# Nanobody variants against a DUF1883 domain-containing protein

Target, a DUF1883 domain-containing protein: MSVIRTRLKLFGGDTVVVHCSEKCNIHLMCETQPHNGQMTVGFGEILGVSDTDTAYLGVPYSGFWSVIIDAKSDSPEHSVRYLPA

Starting nanobody (VHH): EVQLVESGGGLVQPGGSLRLSCAASGFTFSLSVMSWVRQAPGKGLEWVATIFAISGEADYVDSVKGRFTISRDNAKKSLYLQMNSLRAEDTAVYYCAKNPPEPDWPKSRGQGTLVTVSS

Structure prediction before any mutation:
Amino acid sequence: MSVIRTRLKLFGGDTVVVHCSEKCNIHLMCETQPHNGQMTVGFGEILGVSDTDTAYLGVPYSGFWSVIIDAKSDSPEHSVRYLPA
Amino acid sequence: EVQLVESGGGLVQPGGSLRLSCAASGFTFSLSVMSWVRQAPGKGLEWVATIFAISGEADYVDSVKGRFTISRDNAKKSLYLQMNSLRAEDTAVYYCAKNPPEPDWPKSRGQGTLVTVSS
């Protein structure tokens, strides 16, 4: 089991920075409501085996967001930060 | 070209069950996060469930937790939604979606599959 959820209040133009110790998908999901009826999902990146294992995700508009790390191991070493626009 | 074709909808009584299917083509299904989204008559689109590609874990809107189960079969490039204990408020057209969606979604979405829950 390896879905880690981090809830952040973010503004449009912010950048979410995710570190993960292993290959993972990263998703950015809006919590407040779906836009145009689709689930509002920020883009995930698959981190390959690399020195940094870092993903950068742009925040399309302001709101409460869940940053989701989807990984194989139970407790991947990870961090979630953001850079204000 | 990404194509998603939904099926399995129908008329069912409250408390009944249905299983929806989605056939996918035009992208690497096994690497994609997949979701179900629904639209009730006269309403906007509502996210229902998501299944993640690596872990296989699922997330659900609160109103369907414990009643609906999203699943996938990567060999068949198929997404499923098992719907149990159906209620009138589950009446909607159900669509499957790839995450992230194609840029022109929802305009480019398929026909969906209609689920009607009525006595």
């Amino acid at each position: 089991m390896s879905v880690i959820r981090t809830r952040l209040k973010l503004f449009g133009g912010d950048t979410v920075v995710v570190h993960c110790s292993e290959k993972c998908n990263i998703h950015l999901m809006c919590e407040t409501q779906p836009h145009n009826g689709q689930m509002t999902v920020g883009f995930g990146e698959i981190l390959g085996v690399s020195d940094t294992d870092t993903a950068y995700l742009g925040v399309p508009y302001s709101g409460f967001w869940s940053v989701i790390i989807d990984a194989k191991s139970d407790s991947p070493e990870h961090s979630v930060r953001y850079l204000p626009a | 070209e990404v194509q998603l074709v939904e099926s399995g909808g129908g008329l069912v009584q409250p408390g009944g069950s249905l299983r929806l299917s989605c056939a996918a083509s035009g992208f690497t299904f096994s690497l994609s996060v997949m979701s179900w989204v629904r639209q009730a008559p006269g309403k906007g689109l509502e996210w229902v469930a998501t299944i993640f590609a690596i872990s296989g874990e699922a997330d659900y809107v609160d109103s369907v937790k414990g009643r609906f189960t999203i699943s996938r079969d990567n060999a068949k490039k198929s997404l499923y939604l098992q719907m149990n204990s159906l209620r009138a408020e589950d009446t909607a057209v159900y669509y499957c979606a790839k995450n992230p969606p194609e840029p022109d979604w929802p305009k480019s979405r398929g026909q969906g599959t209609l689920v009607t829950v009525s006595s």

The target site combines strand residues (Arg5, Cys24, Asn25, His27, Met29, Phe43, Ile68, Asp70) with loop residues (Met1 to Val3, Lys23, Pro34 to Thr40, Ala71, Lys72).

All structures and binding outcomes here are computed, and none has been measured. Each step modifies the parent, meaning the best design so far. Numbering runs sequentially along each chain and follows no antibody scheme.

## CDR2 and its CDR1 neighbour

Step 1 makes p.Ser55Asn/p.Asp59Glu in CDR2. The starting nanobody cannot be placed reliably on the target, so its residues have no assignable contacts. The pair scores below the parent, and its placement is also uncertain.

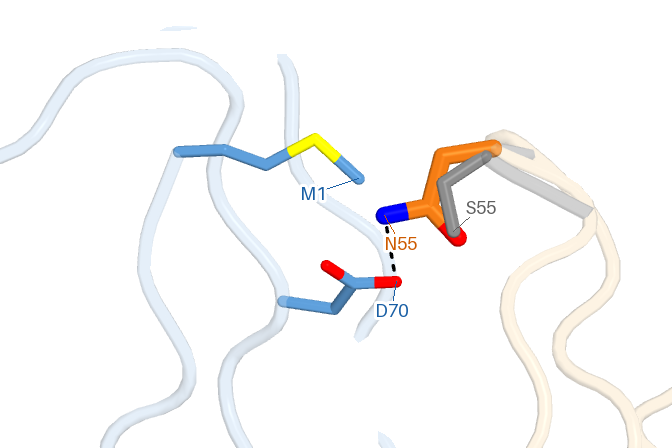
The p.Ser55Asn swap near target Met1 and Asp70, with the parent overlaid on the variant's pose (old side chain gray, new orange, target blue). The close-ups each come from a single predicted structure, whose polar contacts are dashed; the text follows the consensus of the predictions, so the two can differ.

Step 2, p.Phe52Asn/p.Asp59Gln, replaces a ring and an acid in CDR2 with neutral amides. It is predicted to be harmful. With no dependable pose, contacts offer no explanation.

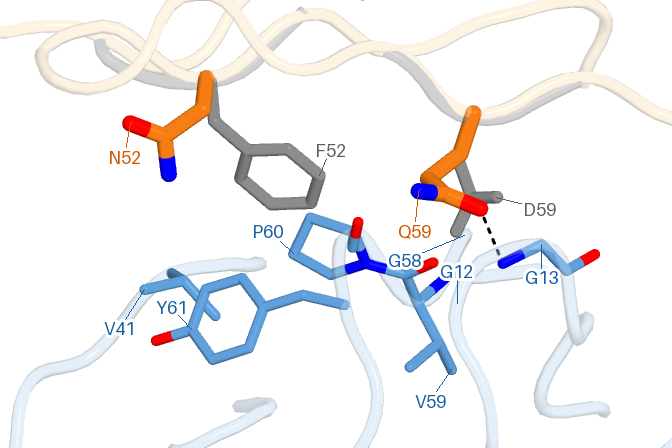
Overlay of p.Phe52Asn/p.Asp59Gln in the variant's pose, with target residues including Val41, Pro60 and Tyr61.

Step 3, p.Phe52Arg/p.Glu57Tyr, makes CDR2 more positive. This is expected to reduce affinity. The binding mode stays unresolved, and neither swap can be singled out.

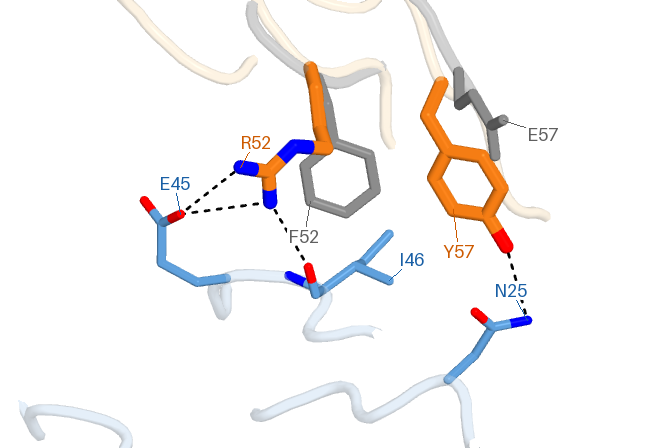
Overlay of p.Phe52Arg/p.Glu57Tyr in the variant's pose, near target Asn25, Glu45 and Ile46.

Step 4 tries p.Phe52Leu alone, keeping a hydrophobic side chain without the ring. The variant scores below the parent. It has no trustworthy pose, but the result suggests that hydrophobicity alone is not enough here.

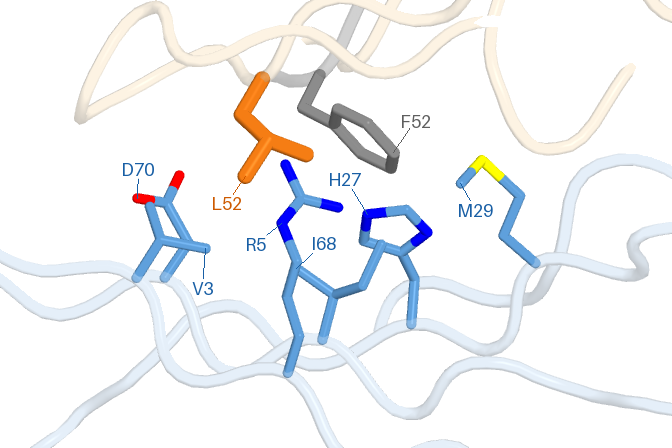
The p.Phe52Leu swap among target Val3, Arg5, His27, Met29, Ile68 and Asp70.

In step 5, p.Val33Gln/p.Ala58Asp puts polar groups at nonpolar positions in CDR1 and CDR2. The combination is predicted to be harmful, and an unsettled pose leaves the cause open.

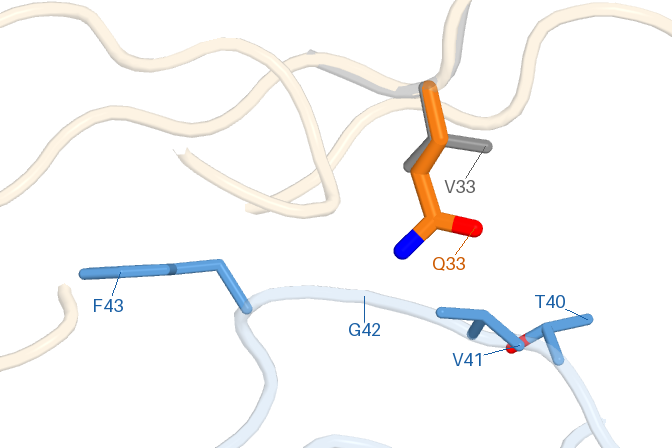
Overlay of p.Val33Gln in the variant's pose, beside target Thr40 to Phe43.

Step 6 enlarges a small CDR2 side chain with p.Ala58Leu. Affinity is expected to fall, again without a reliable structure to say why.

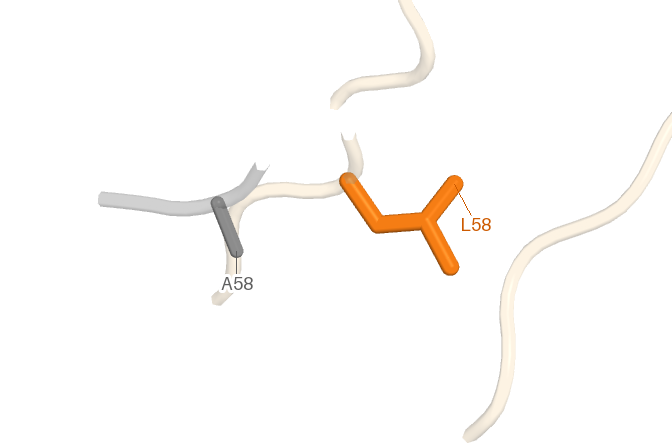
The p.Ala58Leu swap, with no target residue near enough to draw.

Step 7, still on the starting sequence, lengthens a CDR1 side chain with p.Val33Leu. It scores above the parent and is carried forward. The nanobody now has a credible pose, with Leu33 against target His27, a contact that may help seat it.

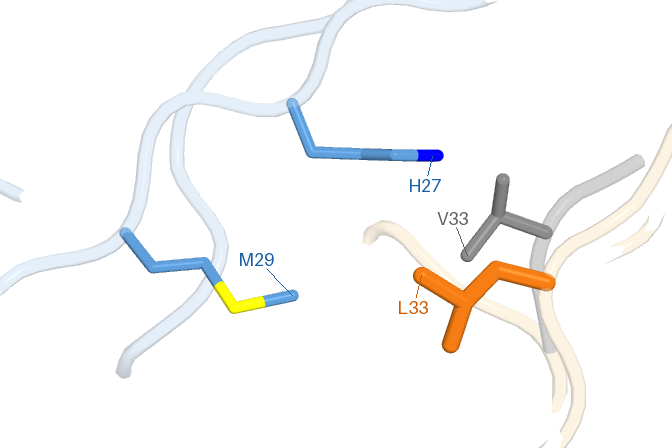
The p.Val33Leu swap beside target His27 and Met29.

Step 8, p.Phe52Val, removes a ring that lies against target Val3, His27, Ile68 and Asp70. The modelled interface deteriorates sharply, and the pose becomes uncertain again. Valine is probably too short to span this patch.

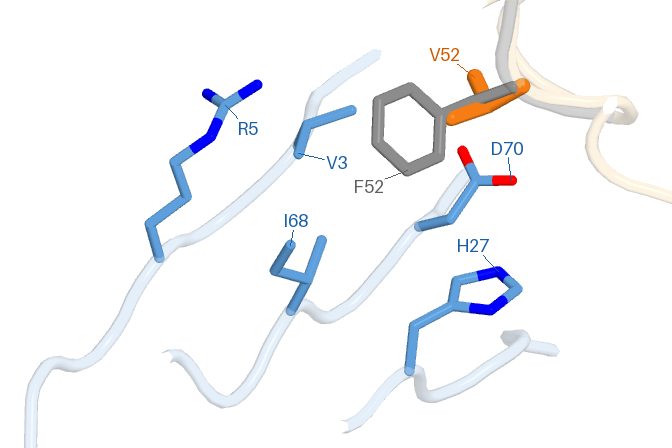
Overlay of p.Phe52Val in the parent's pose, among target Val3, Arg5, His27, Ile68 and Asp70.

Step 9 makes p.Glu57Ala, trimming an acid that rests on target Ser2 and Val3. The swap is expected to enhance affinity and joins the parent. Ala57 still touches Val3, plausibly without the cost of holding a charge beside a nonpolar side chain.

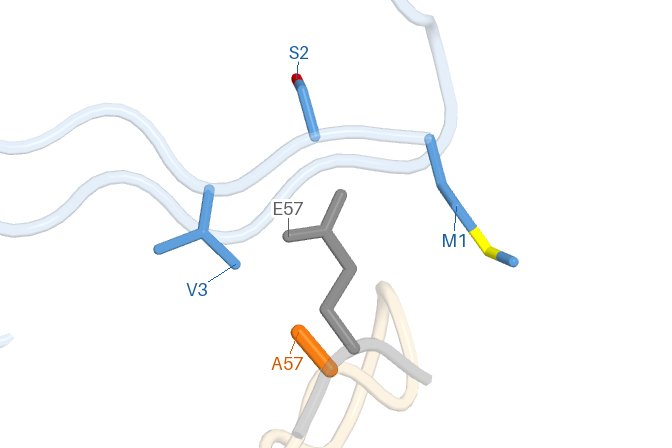
The p.Glu57Ala swap next to target Met1, Ser2 and Val3.

Step 10, p.Leu33Ala, shortens the residue lying against target His27. The modelled interface improves, and alanine is kept. Ala33 only grazes His27, but the nanobody shifts and its framework Trp47 reaches target Met29. A small residue may permit this seating, although leucine's advantage over valine rules out a simple size trend.

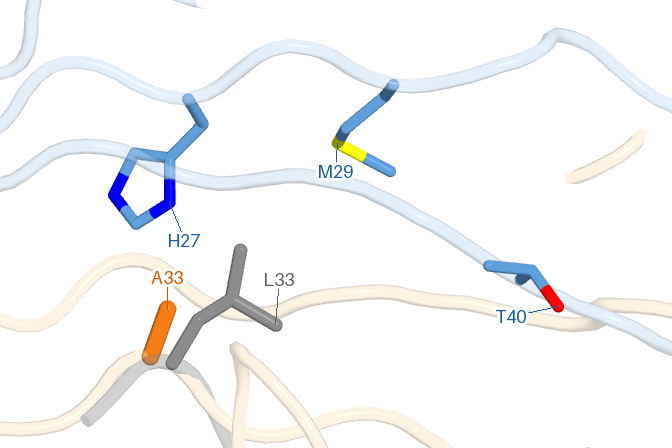
The p.Leu33Ala swap with target His27, Met29 and Thr40.

## CDR1, CDR3 and the strand surface

Step 11 makes p.Leu31Asn/p.Asn99Asp. In CDR1, Leu31 just brushes target Asn25, while Asn99 in CDR3 has no consistent partner. The pair scores far above the parent and replaces it.

Asn31 remains marginal, whereas Asp99 hydrogen-bonds to target Thr40. The pose moves, bringing the framework onto the target loop: binder Val37 meets target Gly37, binder Leu45 meets target Asn36, and binder Trp47 leaves target Met29 for Gly37. A carboxylate is a good acceptor and may anchor this arrangement, but neither swap is tested alone.

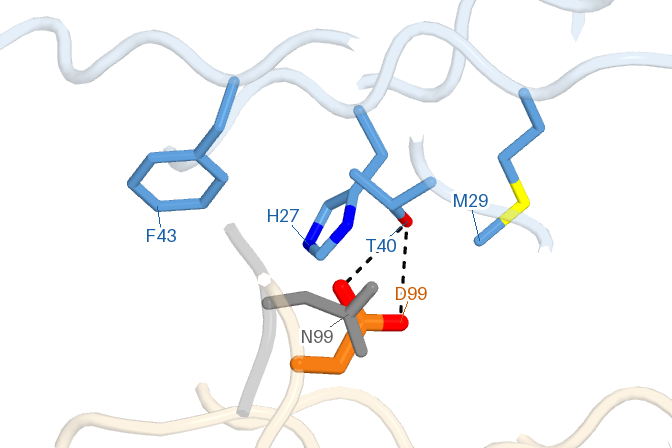
The p.Asn99Asp swap with target His27, Met29, Thr40 and Phe43.

Step 12 applies p.Phe52Leu to this parent, where the ring touches target Val3, His27, Met29, Ile68 and Asp70. It is expected to reduce affinity greatly. Leu52 retains only His27 and Asp70. Binder Ala57 also loses target Ser2, and binder Asp59 loses its salt bridge to target Arg5. The broad ring seems both to cover the patch and to position the rest of CDR2.

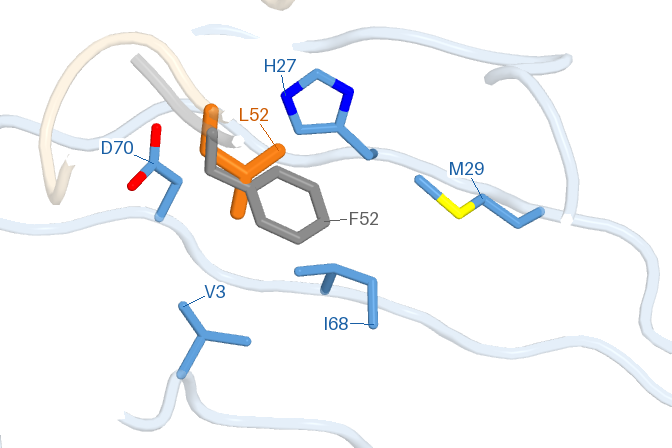
The p.Phe52Leu swap facing target Val3, His27, Met29, Ile68 and Asp70.

## The CDR3 prolines and the edge of CDR2

Step 13, p.Pro101Glu, replaces a proline resting on target Gln38. The swap is predicted to be very harmful. Glu101 finds no lasting partner and the pose shifts, separating binder Val37 and Trp47 from target Gly37, and binder Pro106 from target Asn36. Proline's restricted backbone may hold CDR3 in a shape that fits this loop.

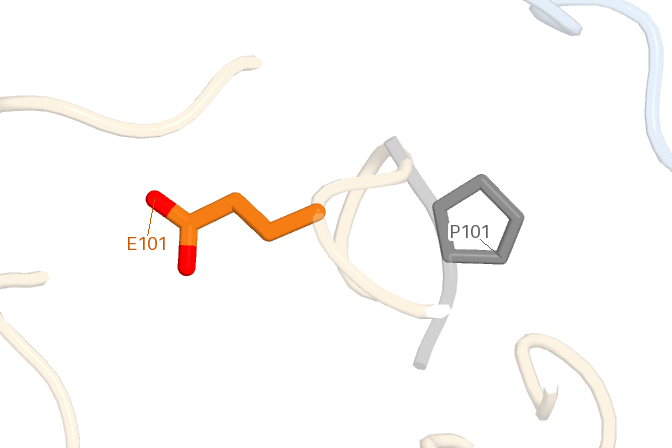
Overlay of p.Pro101Glu in the variant's pose, with no target residue within drawing distance.

Step 14 makes p.Pro100Leu at the proline that contacts target Phe43. The variant scores far below the parent. Leu100 lies against target His27, Met29 and Thr40 instead, and binder Asn31 gains a backbone hydrogen bond to target Asn25. However, the altered pose takes framework Val37, Leu45 and Trp47 off target Asn36 and Gly37, which likely outweighs those gains.

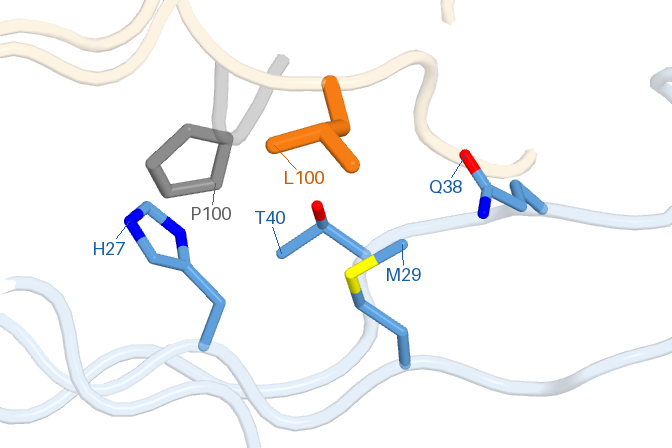
Overlay of p.Pro100Leu in the variant's pose, near target His27, Met29, Gln38 and Thr40.

In step 15, p.Pro101Met puts a flexible, nonpolar chain in place of the proline on target Gln38. The modelled interface deteriorates. Met101 keeps that contact, yet binder Trp105 loses both its packing against Gln38 and its hydrogen bond to the backbone of target Asn36. This again suggests that proline organizes its neighbours.

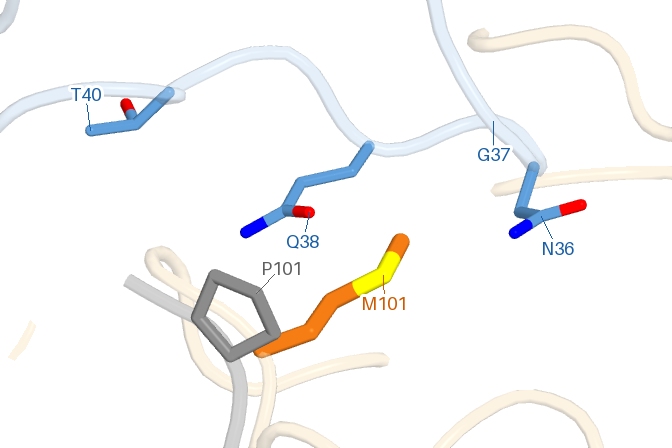
The p.Pro101Met swap beside target Asn36, Gly37, Gln38 and Thr40.

Step 16, p.Asp59Tyr, exchanges the CDR2 acid paired with target Arg5 for an aromatic residue. A large drop in affinity is expected. Tyr59 touches target Val3, and binder Asn31 gains hydrogen bonds to target Asn25 and Glu45. The salt bridge is gone, though, as are binder Phe52's contact with target Met29 and binder Trp105's bond to target Asn36. The charge pair appears hard to replace.

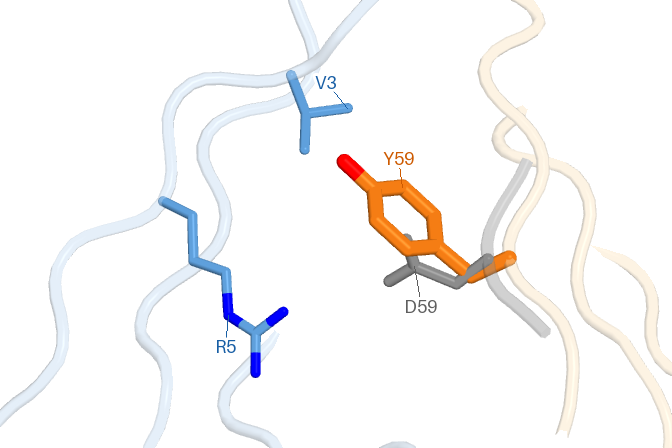
The p.Asp59Tyr swap with target Val3 and Arg5.

Step 17 tries p.Pro100Tyr at the contact with target Phe43. It is predicted to be harmful. Tyr100 stretches along target Thr40, Val41, Gly42 and Phe43, but binder Pro101 comes away from target Gln38. The wider contact may come at the expense of CDR3's shape.

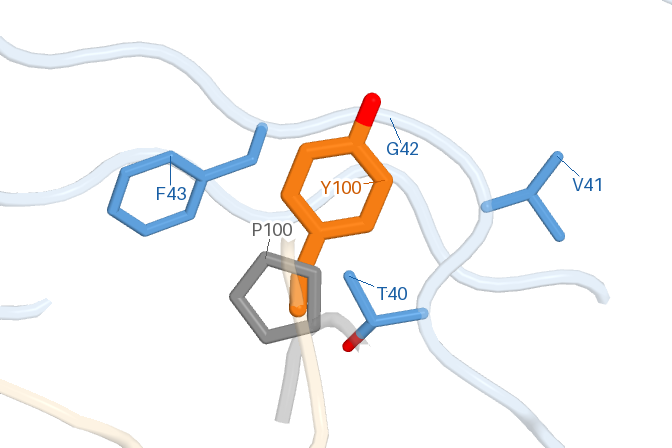
The p.Pro100Tyr swap alongside target Thr40 to Phe43.

Step 18, p.Pro100Ile, gives the same Phe43-facing position a branched side chain. The modelled interface deteriorates severely. As with leucine, the new residue meets target His27, Met29 and Thr40, and binder Asn31 gains a backbone bond to target Asn25. The shifted framework again lets go of target Asn36 and Gly37, a likely shared cause.

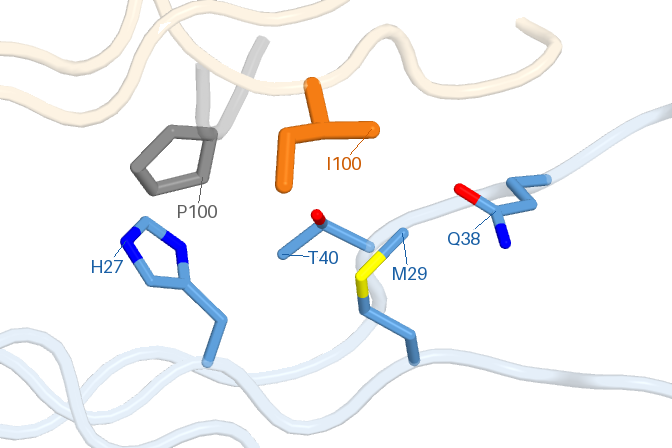
Overlay of p.Pro100Ile in the variant's pose, near target His27, Met29, Gln38 and Thr40.

## The whole interface

The best design is the parent from step 11. It carries p.Leu31Asn/p.Val33Ala/p.Glu57Ala/p.Asn99Asp, scores far above the start and has a confidently predicted interface.

Its sequence: EVQLVESGGGLVQPGGSLRLSCAASGFTFSNSAMSWVRQAPGKGLEWVATIFAISGAADYVDSVKGRFTISRDNAKKSLYLQMNSLRAEDTAVYYCAKDPPEPDWPKSRGQGTLVTVSS

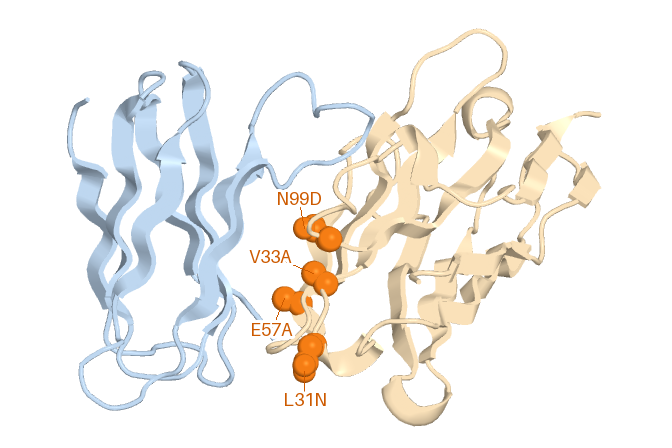
The whole complex, with the target pale blue, the binder pale orange and side chains that differ from the start as orange spheres.

In CDR2, the predictions favor phenylalanine at 52, covering the target patch around His27 and Ile68, and aspartate at 59, opposite target Arg5. Binder Ala53, Ile54 and Ser55 surround target Asp70 with backbone hydrogen bonds, joined by the serine hydroxyl, while Ile54 also nestles against target Cys24, Asn25, Ala71 and Lys72. No single swap tests those roles. Alanine is the preferred residue among those tried at binder positions 33 and 57.

In CDR3, they favor Asp99 as an acceptor for target Thr40, tested only together with Asn31, and prolines at 100 and 101 against target Phe43 and Gln38. Binder Trp105 and Pro106, with the hydrophobic framework residues Val37, Leu45 and Trp47, hold the target loop from Asn36 to Met39.

The predictions disfavor removing the ring at 52, giving up the charge pair at 59, or replacing either proline at 100 or 101. Extra contacts from a larger side chain appear to be a poor trade when they loosen the binder's hold on the target loop.